The target is a toxin from Sphingomonadales.

Target sequence: MLEIVYTPHVHTKLEEIADYTIAEWGQTQAKKYLADIRSQIEFAAEFPGIGSAVYGLSPEYRKLKSGSHRIIYRTNDSQLIVVRIVHERDDVPDDLDR

Starting minibinder: MKGLTEDQRRRLERLEIYKPFFKENFEESLEENAKLSGGQYEQTKEEYRQLKEQFEEYLKREYKEIEEEVKQQ

The two are predicted to dock like this:
Amino acid sequence: MLEIVYTPHVHTKLEEIADYTIAEWGQTQAKKYLADIRSQIEFAAEFPGIGSAVYGLSPEYRKLKSGSHRIIYRTNDSQLIVVRIVHERDDVPDDLDR
Amino acid sequence: MKGLTEDQRRRLERLEIYKPFFKENFEESLEENAKLSGGQYEQTKEEYRQLKEQFEEYLKREYKEIEEEVKQQ
């Protein structure tokens, strides 16, 4: 299993998702939703090849679906780097290298 | 569950979570990666067949390991 690394964008986004889901469905459902996102990331760390290619990005970027969000990640020899989490209605930023 | 340690329980729960994750992502990823491969569809299909075999072997190995641990308790 690769070591999981979050970018600062992902830390901020997870807080935003938590706040939104608590406001919409309450704390219990928010915890489950965020736990599912975390489990998908762990799954990708075990099987990095499962994610689909991201149109317009370099081949090392992959995405997975979790609920209404997509998890954008890339890998090196030892790490799975989660670079963004985006809502399914949003476009993927083209400046992921920052 | 009687007879399971907390570690064994967590490992089994993880496997039950991973099964639908694999199923949900496998077909979509195969289709999308095949489209982006620029006509190397058969090579992409073979890579995904191997991924499926690796996942199935992972499941079999993990269940067998837990089963053997329970027998030794």

All structures here are computer models, and every effect on binding is predicted from them rather than measured.

## Step 1: F26I and E32H

Making F26I and E32H in the starting binder weakens predicted binding. Ile26, in the first helix, still meets target Ile50, but His32 trades the glutamate's salt bridge with target Lys63 for a hydrogen bond and lets go of target Ser52. Binder Ser29 and Asn33 also lose bonds to the target backbone. The lost charge may matter, though the replacements are not tested separately. The starting design remains the reference, the best variant so far.

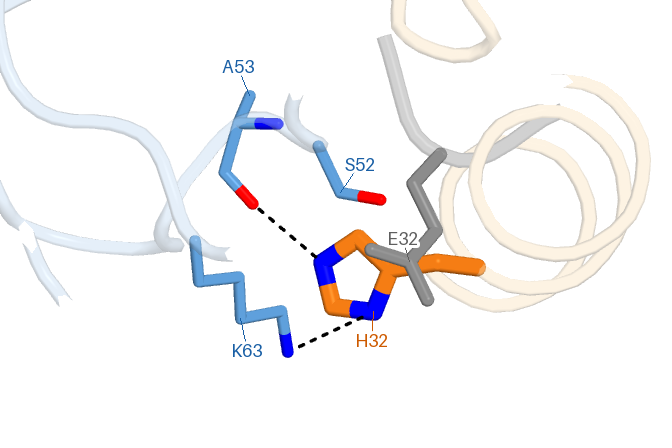
E32H beside target Ser52, Ala53 and Lys63, with the old side chain gray, the new one orange and target residues blue. These views use one predicted model apiece and draw its polar contacts as dashes; the text goes by what most predictions agree on, which may be fewer bonds.

## Step 2: L51Y

With L51Y, in the binder's second helix, the modelled interaction gets much weaker. Leu51 rests against target Ile50, where a bulky, polar-tipped ring may not fit. The variant cannot be placed reliably on the target, so crowding is only an inference. Leu51 stays.

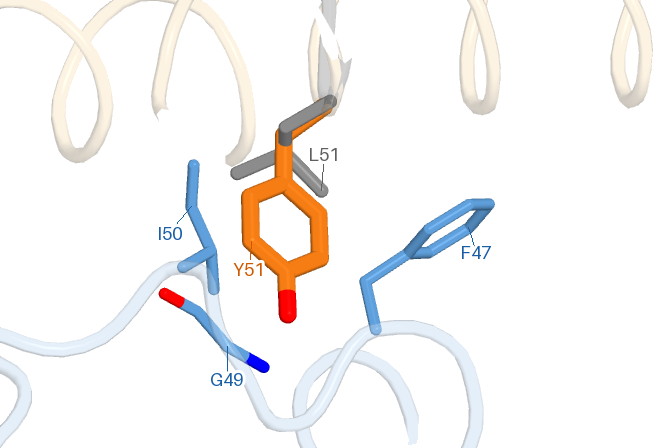
L51Y with target Phe47, Gly49 and Ile50.

## Step 3: N25H

N25H, in the first helix, makes predicted binding stronger. The asparagine touches target Ile50 and Leu64. Histidine keeps those contacts, extends to target Phe43 and Lys65, and hydrogen-bonds to target Gln40. Its compact ring seems to suit a site with both nonpolar surface and a polar partner. This variant becomes the reference.

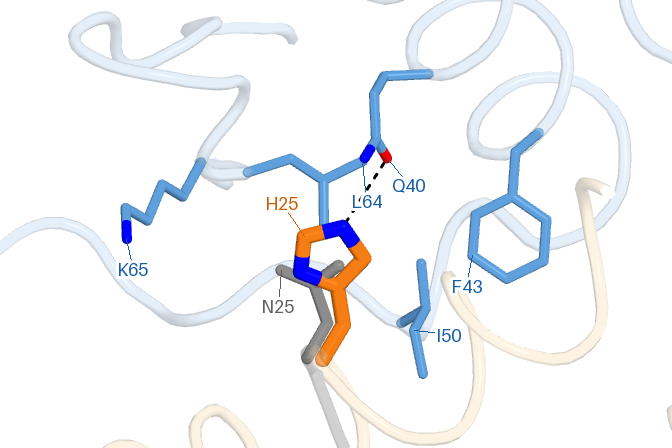
N25H among target Gln40, Phe43, Ile50, Leu64 and Lys65.

## Step 4: H25V and F55I

Together, H25V and F55I leave predicted binding much weaker, and neither is kept. In the reference, His25 bonds to target Gln40, while Phe55 in the second helix lies against target Phe43 and Phe47. The new contacts are uncertain, but valine's side chain cannot hydrogen-bond, and both positions lose a flat ring.

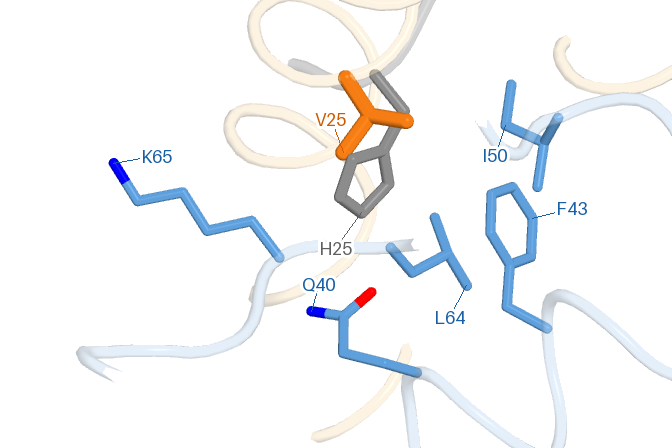
H25V with target Gln40, Phe43, Ile50 and Leu64.

## Step 5: I17K and F55L

The pair I17K and F55L greatly weakens the modelled interaction and is discarded. Binder Ile17 only grazes target Ser39, whereas Phe55 sits against the target's aromatic patch. Leucine may cover that patch poorly, but there is no dependable model of this complex, and the added lysine could also be responsible.

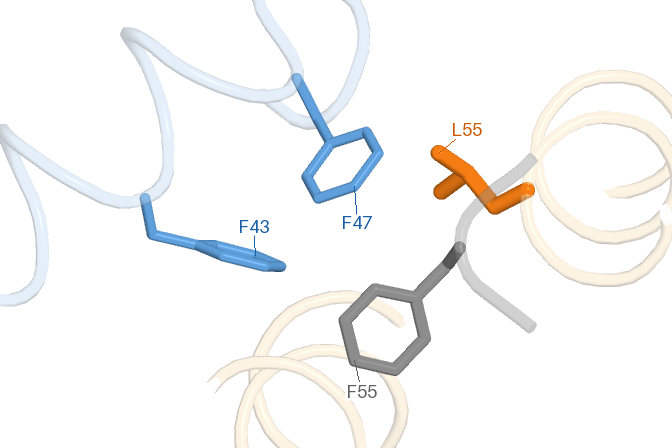
F55L beside target Phe43 and Phe47.

## Step 6: H25Y and Q54Y

After H25Y and Q54Y, predicted binding is much weaker. Tyrosine may be too long for the space His25 occupies by target Gln40 and Leu64. Binder Gln54 only brushes target Phe47, and with the variant's placement unresolved, the role of either tyrosine is unclear. The reference stands.

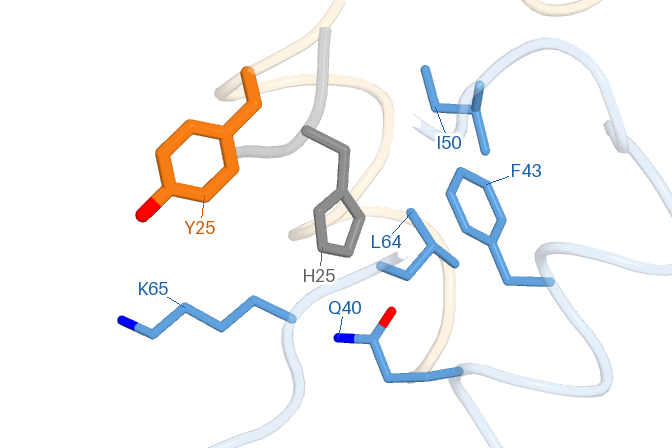
H25Y, laid onto the earlier design's pose, near target Gln40, Ile50 and Leu64.

## Step 7: Y18K and F21Q

Combining Y18K and F21Q in the first helix leaves predicted binding about the same. Both new side chains still touch target Phe43, as the rings did. Lys18 adds a salt bridge to target Glu46, and Gln21 hydrogen-bonds to target Ser39 and Gln40. Other contacts shift, with binder Glu47 pairing with target Arg62 and binder Glu32 losing its bond to target Ser52. Gains and losses appear to cancel, and the reference is unchanged.

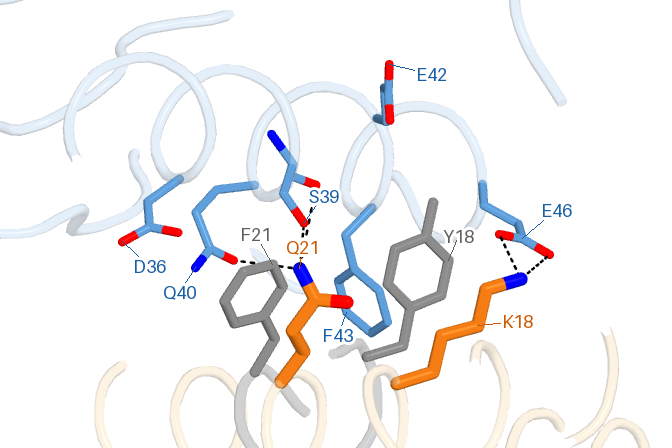
F21Q and Y18K with target Ser39, Gln40, Phe43 and Glu46.

## Step 8: F21Y

The modelled interaction gets weaker with F21Y alone. Tyrosine covers target Ser39, Gln40 and Phe43 as phenylalanine does, but its hydroxyl gains no hydrogen bond to the target, which may be costly. Elsewhere, binder His25 loses touch with target Phe43, while binder Ser29 gains a bond to target Ser52. Phe21 is retained.

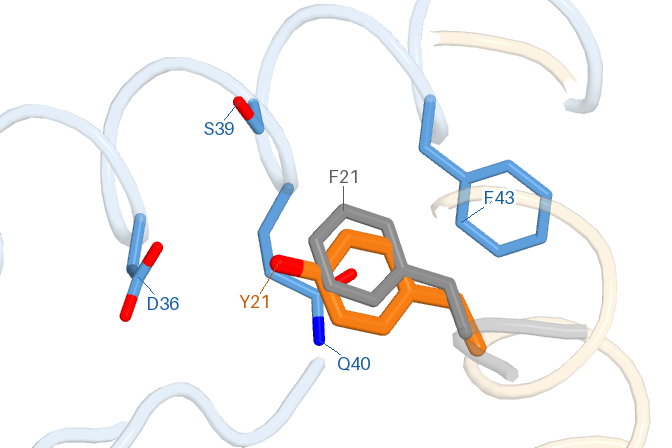
F21Y facing target Ser39, Gln40 and Phe43.

## Step 9: L36A and T44V

L36A with T44V gives stronger predicted binding. Binder Leu36 leans on target Ala53, which the shorter alanine hardly reaches, and position 44 in the second helix has no lasting target contact before or after. The contacts do not explain the gain. Both replacements enter the reference.

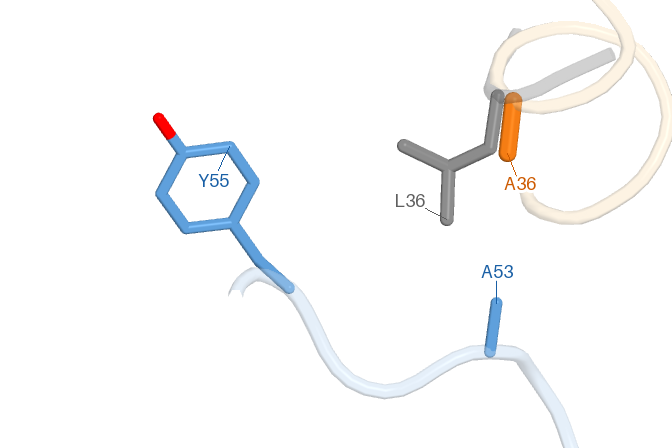
L36A near target Ala53 and Tyr55.

## Step 10: H25N

Restoring the starting residue through H25N makes the modelled interaction much weaker. Asparagine still touches target Ile50 and Leu64, but gives up the bond to Gln40 and the contacts with Phe43 and Lys65. This mirrors step 3 and isolates the value of binder His25, which stays.

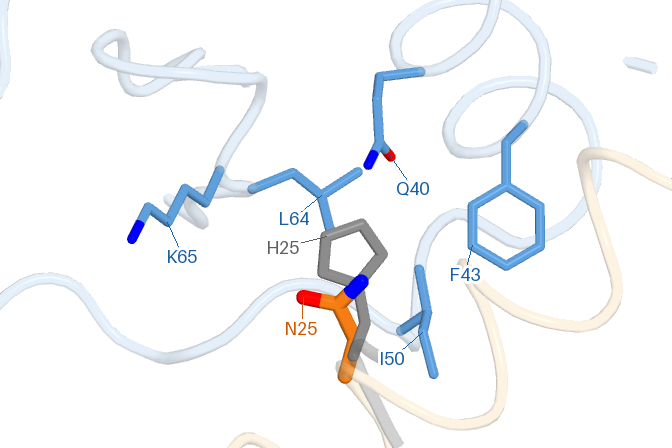
H25N with target Gln40, Phe43, Ile50, Leu64 and Lys65.

## Step 11: F26V and F55W

When F26V accompanies F55W, predicted binding is much weaker. Val26 scarcely reaches target Ile50, which Phe26 lay against, while Trp55 keeps the contacts with target Phe43 and Phe47. Binder Glu32 and Tyr48 lose their bonds to target Ser52 and the Gly49 backbone, respectively. Shrinking one side chain and enlarging another may shift how the helices sit. Neither is carried forward.

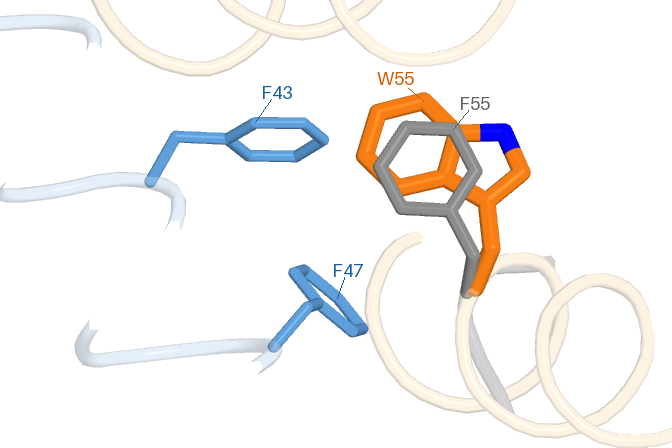
F55W against target Phe43 and Phe47.

## Step 12: F21L and K52G

F21L and K52G weaken the modelled interaction, so the reference holds. Leu21 retains contact with target Gln40 and Phe43 but not Ser39, and binder Phe55 parts from target Phe43. Position 52 makes no persistent target contact as either residue, although glycine could loosen the second helix.

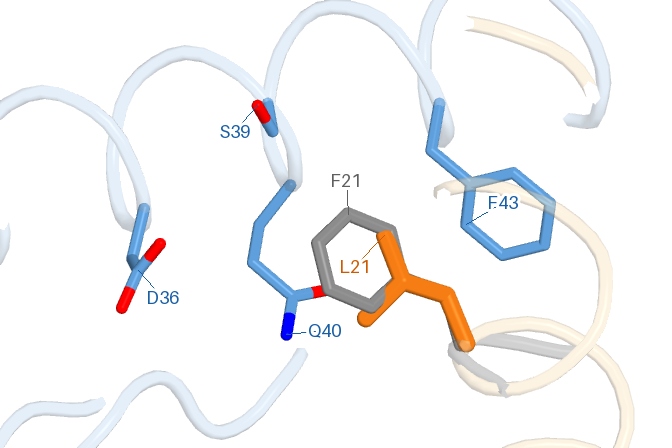
F21L beside target Ser39, Gln40 and Phe43.

## Step 13: H25V and S29D

With H25V and S29D, predicted binding is far weaker, and both are dropped. Valine removes the ring that bonds to target Gln40. Binder Ser29 bonds to the backbone of target Ile50 and nestles by Ser52, a close fit that may not tolerate a larger, charged group. No trustworthy bound structure emerges to confirm either explanation.

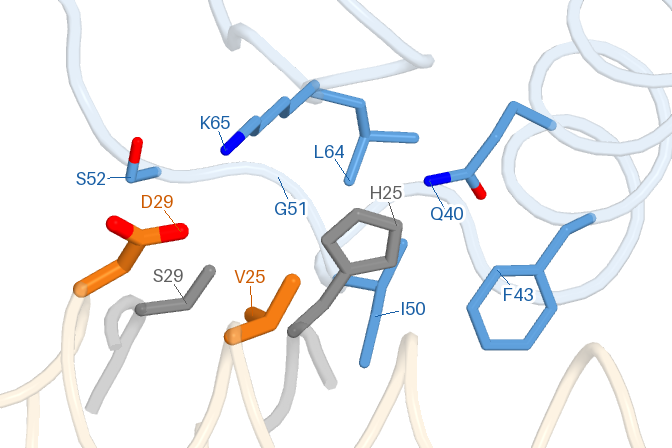
H25V and S29D with target Gln40, Ile50, Ser52 and Leu64.

## Step 14: H25W

H25W on its own sharply weakens the modelled interaction. Tryptophan touches target Ile50 and bonds to its backbone, but abandons target Gln40, Phe43, Leu64 and Lys65. Binder Tyr48 and Leu51 lose contacts too, suggesting that the larger ring cannot settle where histidine does. The reference keeps His25.

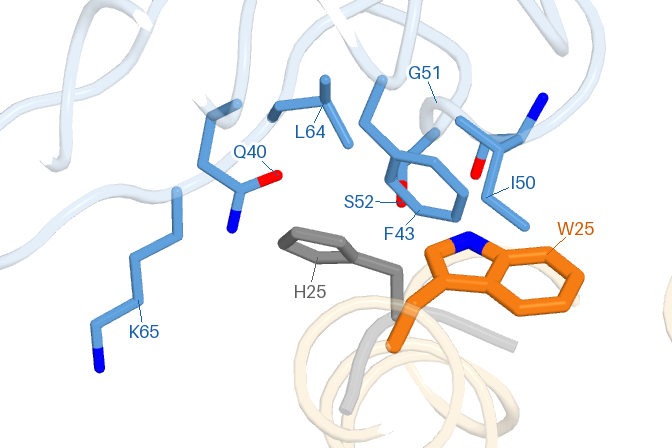
H25W among target Gln40, Phe43, Ile50, Leu64 and Lys65.

## Step 15: F21I and Y48F

Pairing F21I with Y48F strengthens predicted binding. Ile21 preserves the contacts with target Ser39, Gln40 and Phe43, while Phe48, in the second helix, lacks the hydroxyl that bonded to the backbone of target Gly49. Binder Glu24 gains a hydrogen bond to target Gln40, and His25 moves off target Phe43. The new bond may help, but neither replacement can be credited alone. Both join the reference.

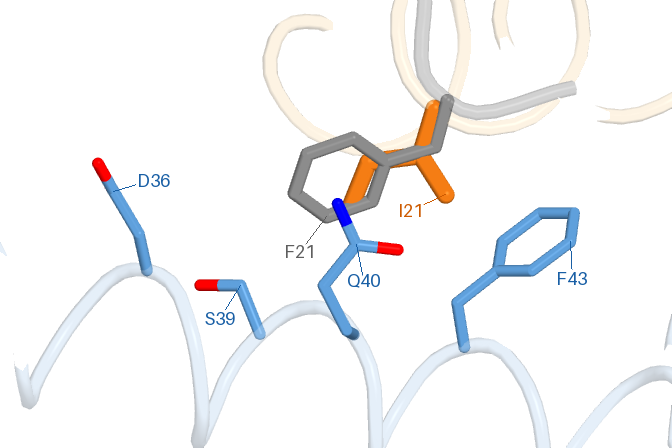
F21I with target Ser39, Gln40 and Phe43.

## Step 16: E24D and F48L

Under E24D and F48L, the modelled interaction gets much weaker. Asp24 loses the bond to target Gln40, plausibly because it is shorter, and Leu48 loses even the light touch on target Gly49. Binder Glu32 and Asn33 also shed bonds to target Ser52 and the Gly51 backbone. The reference is retained.

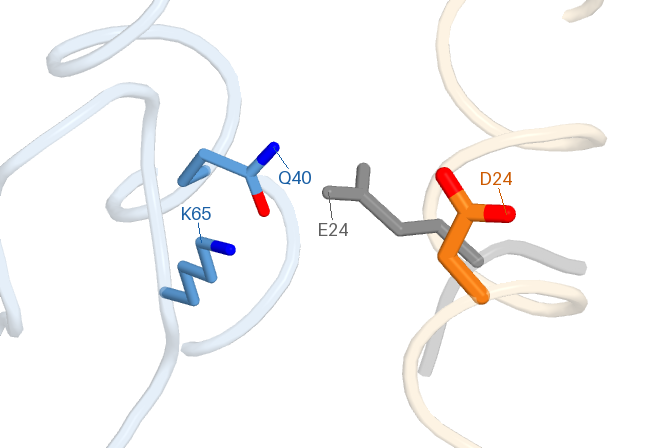
E24D near target Gln40 and Lys65.

## Step 17: E24K and Y58G

E24K plus Y58G yields weaker predicted binding and is not adopted. Lys24 bonds to the backbone of target Lys65 in place of Gln40. Gly58 removes a ring that lay over target Glu46 and Phe47, and may also make the second helix less stable. Either change could account for the loss.

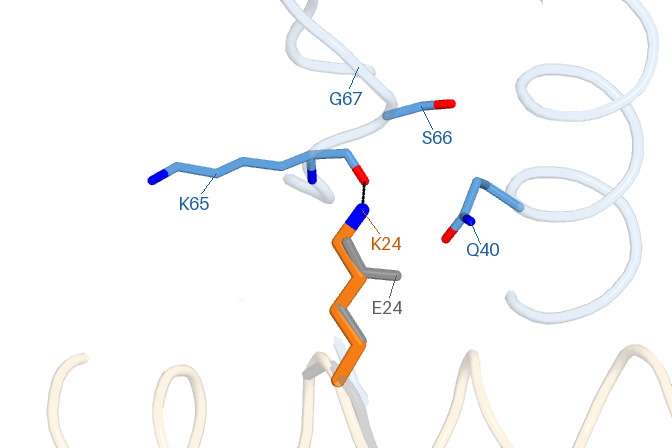
E24K with target Gln40, Lys65, Ser66 and Gly67.

## Step 18: I21H and F26V

I21H and F26V make the modelled interaction weaker. His21 keeps isoleucine's contacts and adds hydrogen bonds to target Ser39 and Gln40, while binder position 26 only skims target Ile50 before and after. These contacts offer no clear cause, although F26V also appears in the variant from step 11. The reference stays as it is.

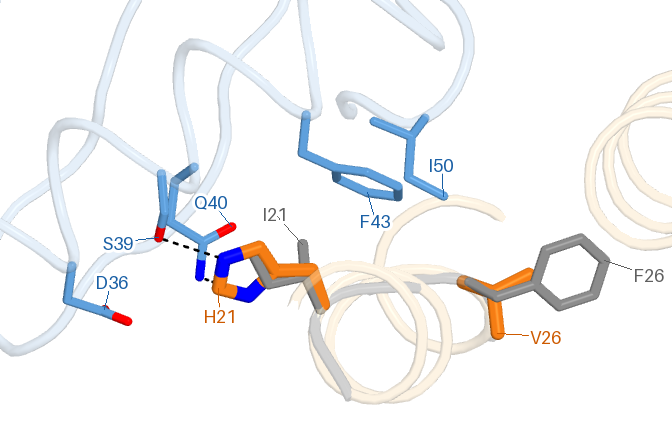
I21H and F26V with target Ser39, Gln40, Phe43 and Ile50.

## The resulting design

The best design overall comes from step 15 and carries F21I, N25H, L36A, T44V and Y48F. Its predicted binding is much stronger than that of the starting binder, and its interface is modelled with confidence.

Final sequence: MKGLTEDQRRRLERLEIYKPIFKEHFEESLEENAKASGGQYEQVKEEFRQLKEQFEEYLKREYKEIEEEVKQQ

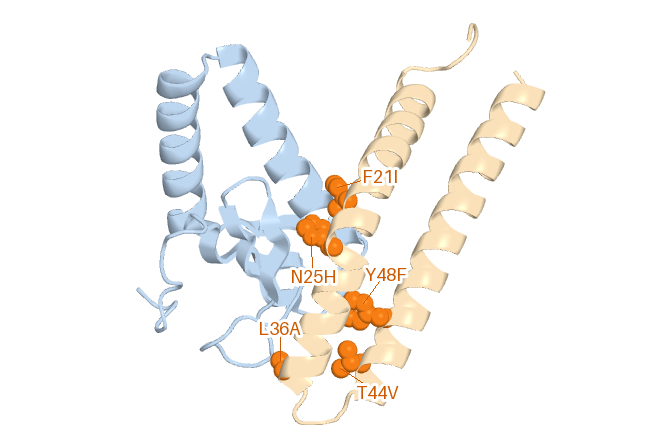
The final complex, with the target pale blue, the binder pale orange and side chains that differ from the start as orange spheres.

## What the target wants from a binder

The predictions most clearly favor histidine at binder position 25, bonded to target Gln40 and resting against Ile50, Leu64 and Lys65. Around it, they favor nonpolar cover for target Phe43, Phe47 and Ile50, supplied by binder Tyr18, Ile21, Phe22, Leu51, Phe55 and Tyr58. Positions 18 and 21 have some latitude, since lysine and glutamine there together leave predicted binding about level.

Polar side chains complete the favored interface. Binder Glu24 reaches target Gln40, binder Glu32 pairs with target Lys63 and Ser52, and binder Ser29 and Asn33 bond to the target backbone from Ile50 to Ala53. Neither a large side chain at binder position 36 nor a hydroxyl at 48 appears necessary.

Single replacements argue against asparagine or tryptophan at binder position 25 and tyrosine at 21 or 51. With less certainty, because the evidence comes from pairs, the predictions also disfavor replacing binder Phe26 or Phe55, altering Glu24, Ser29 or Glu32, and putting glycine in the second helix.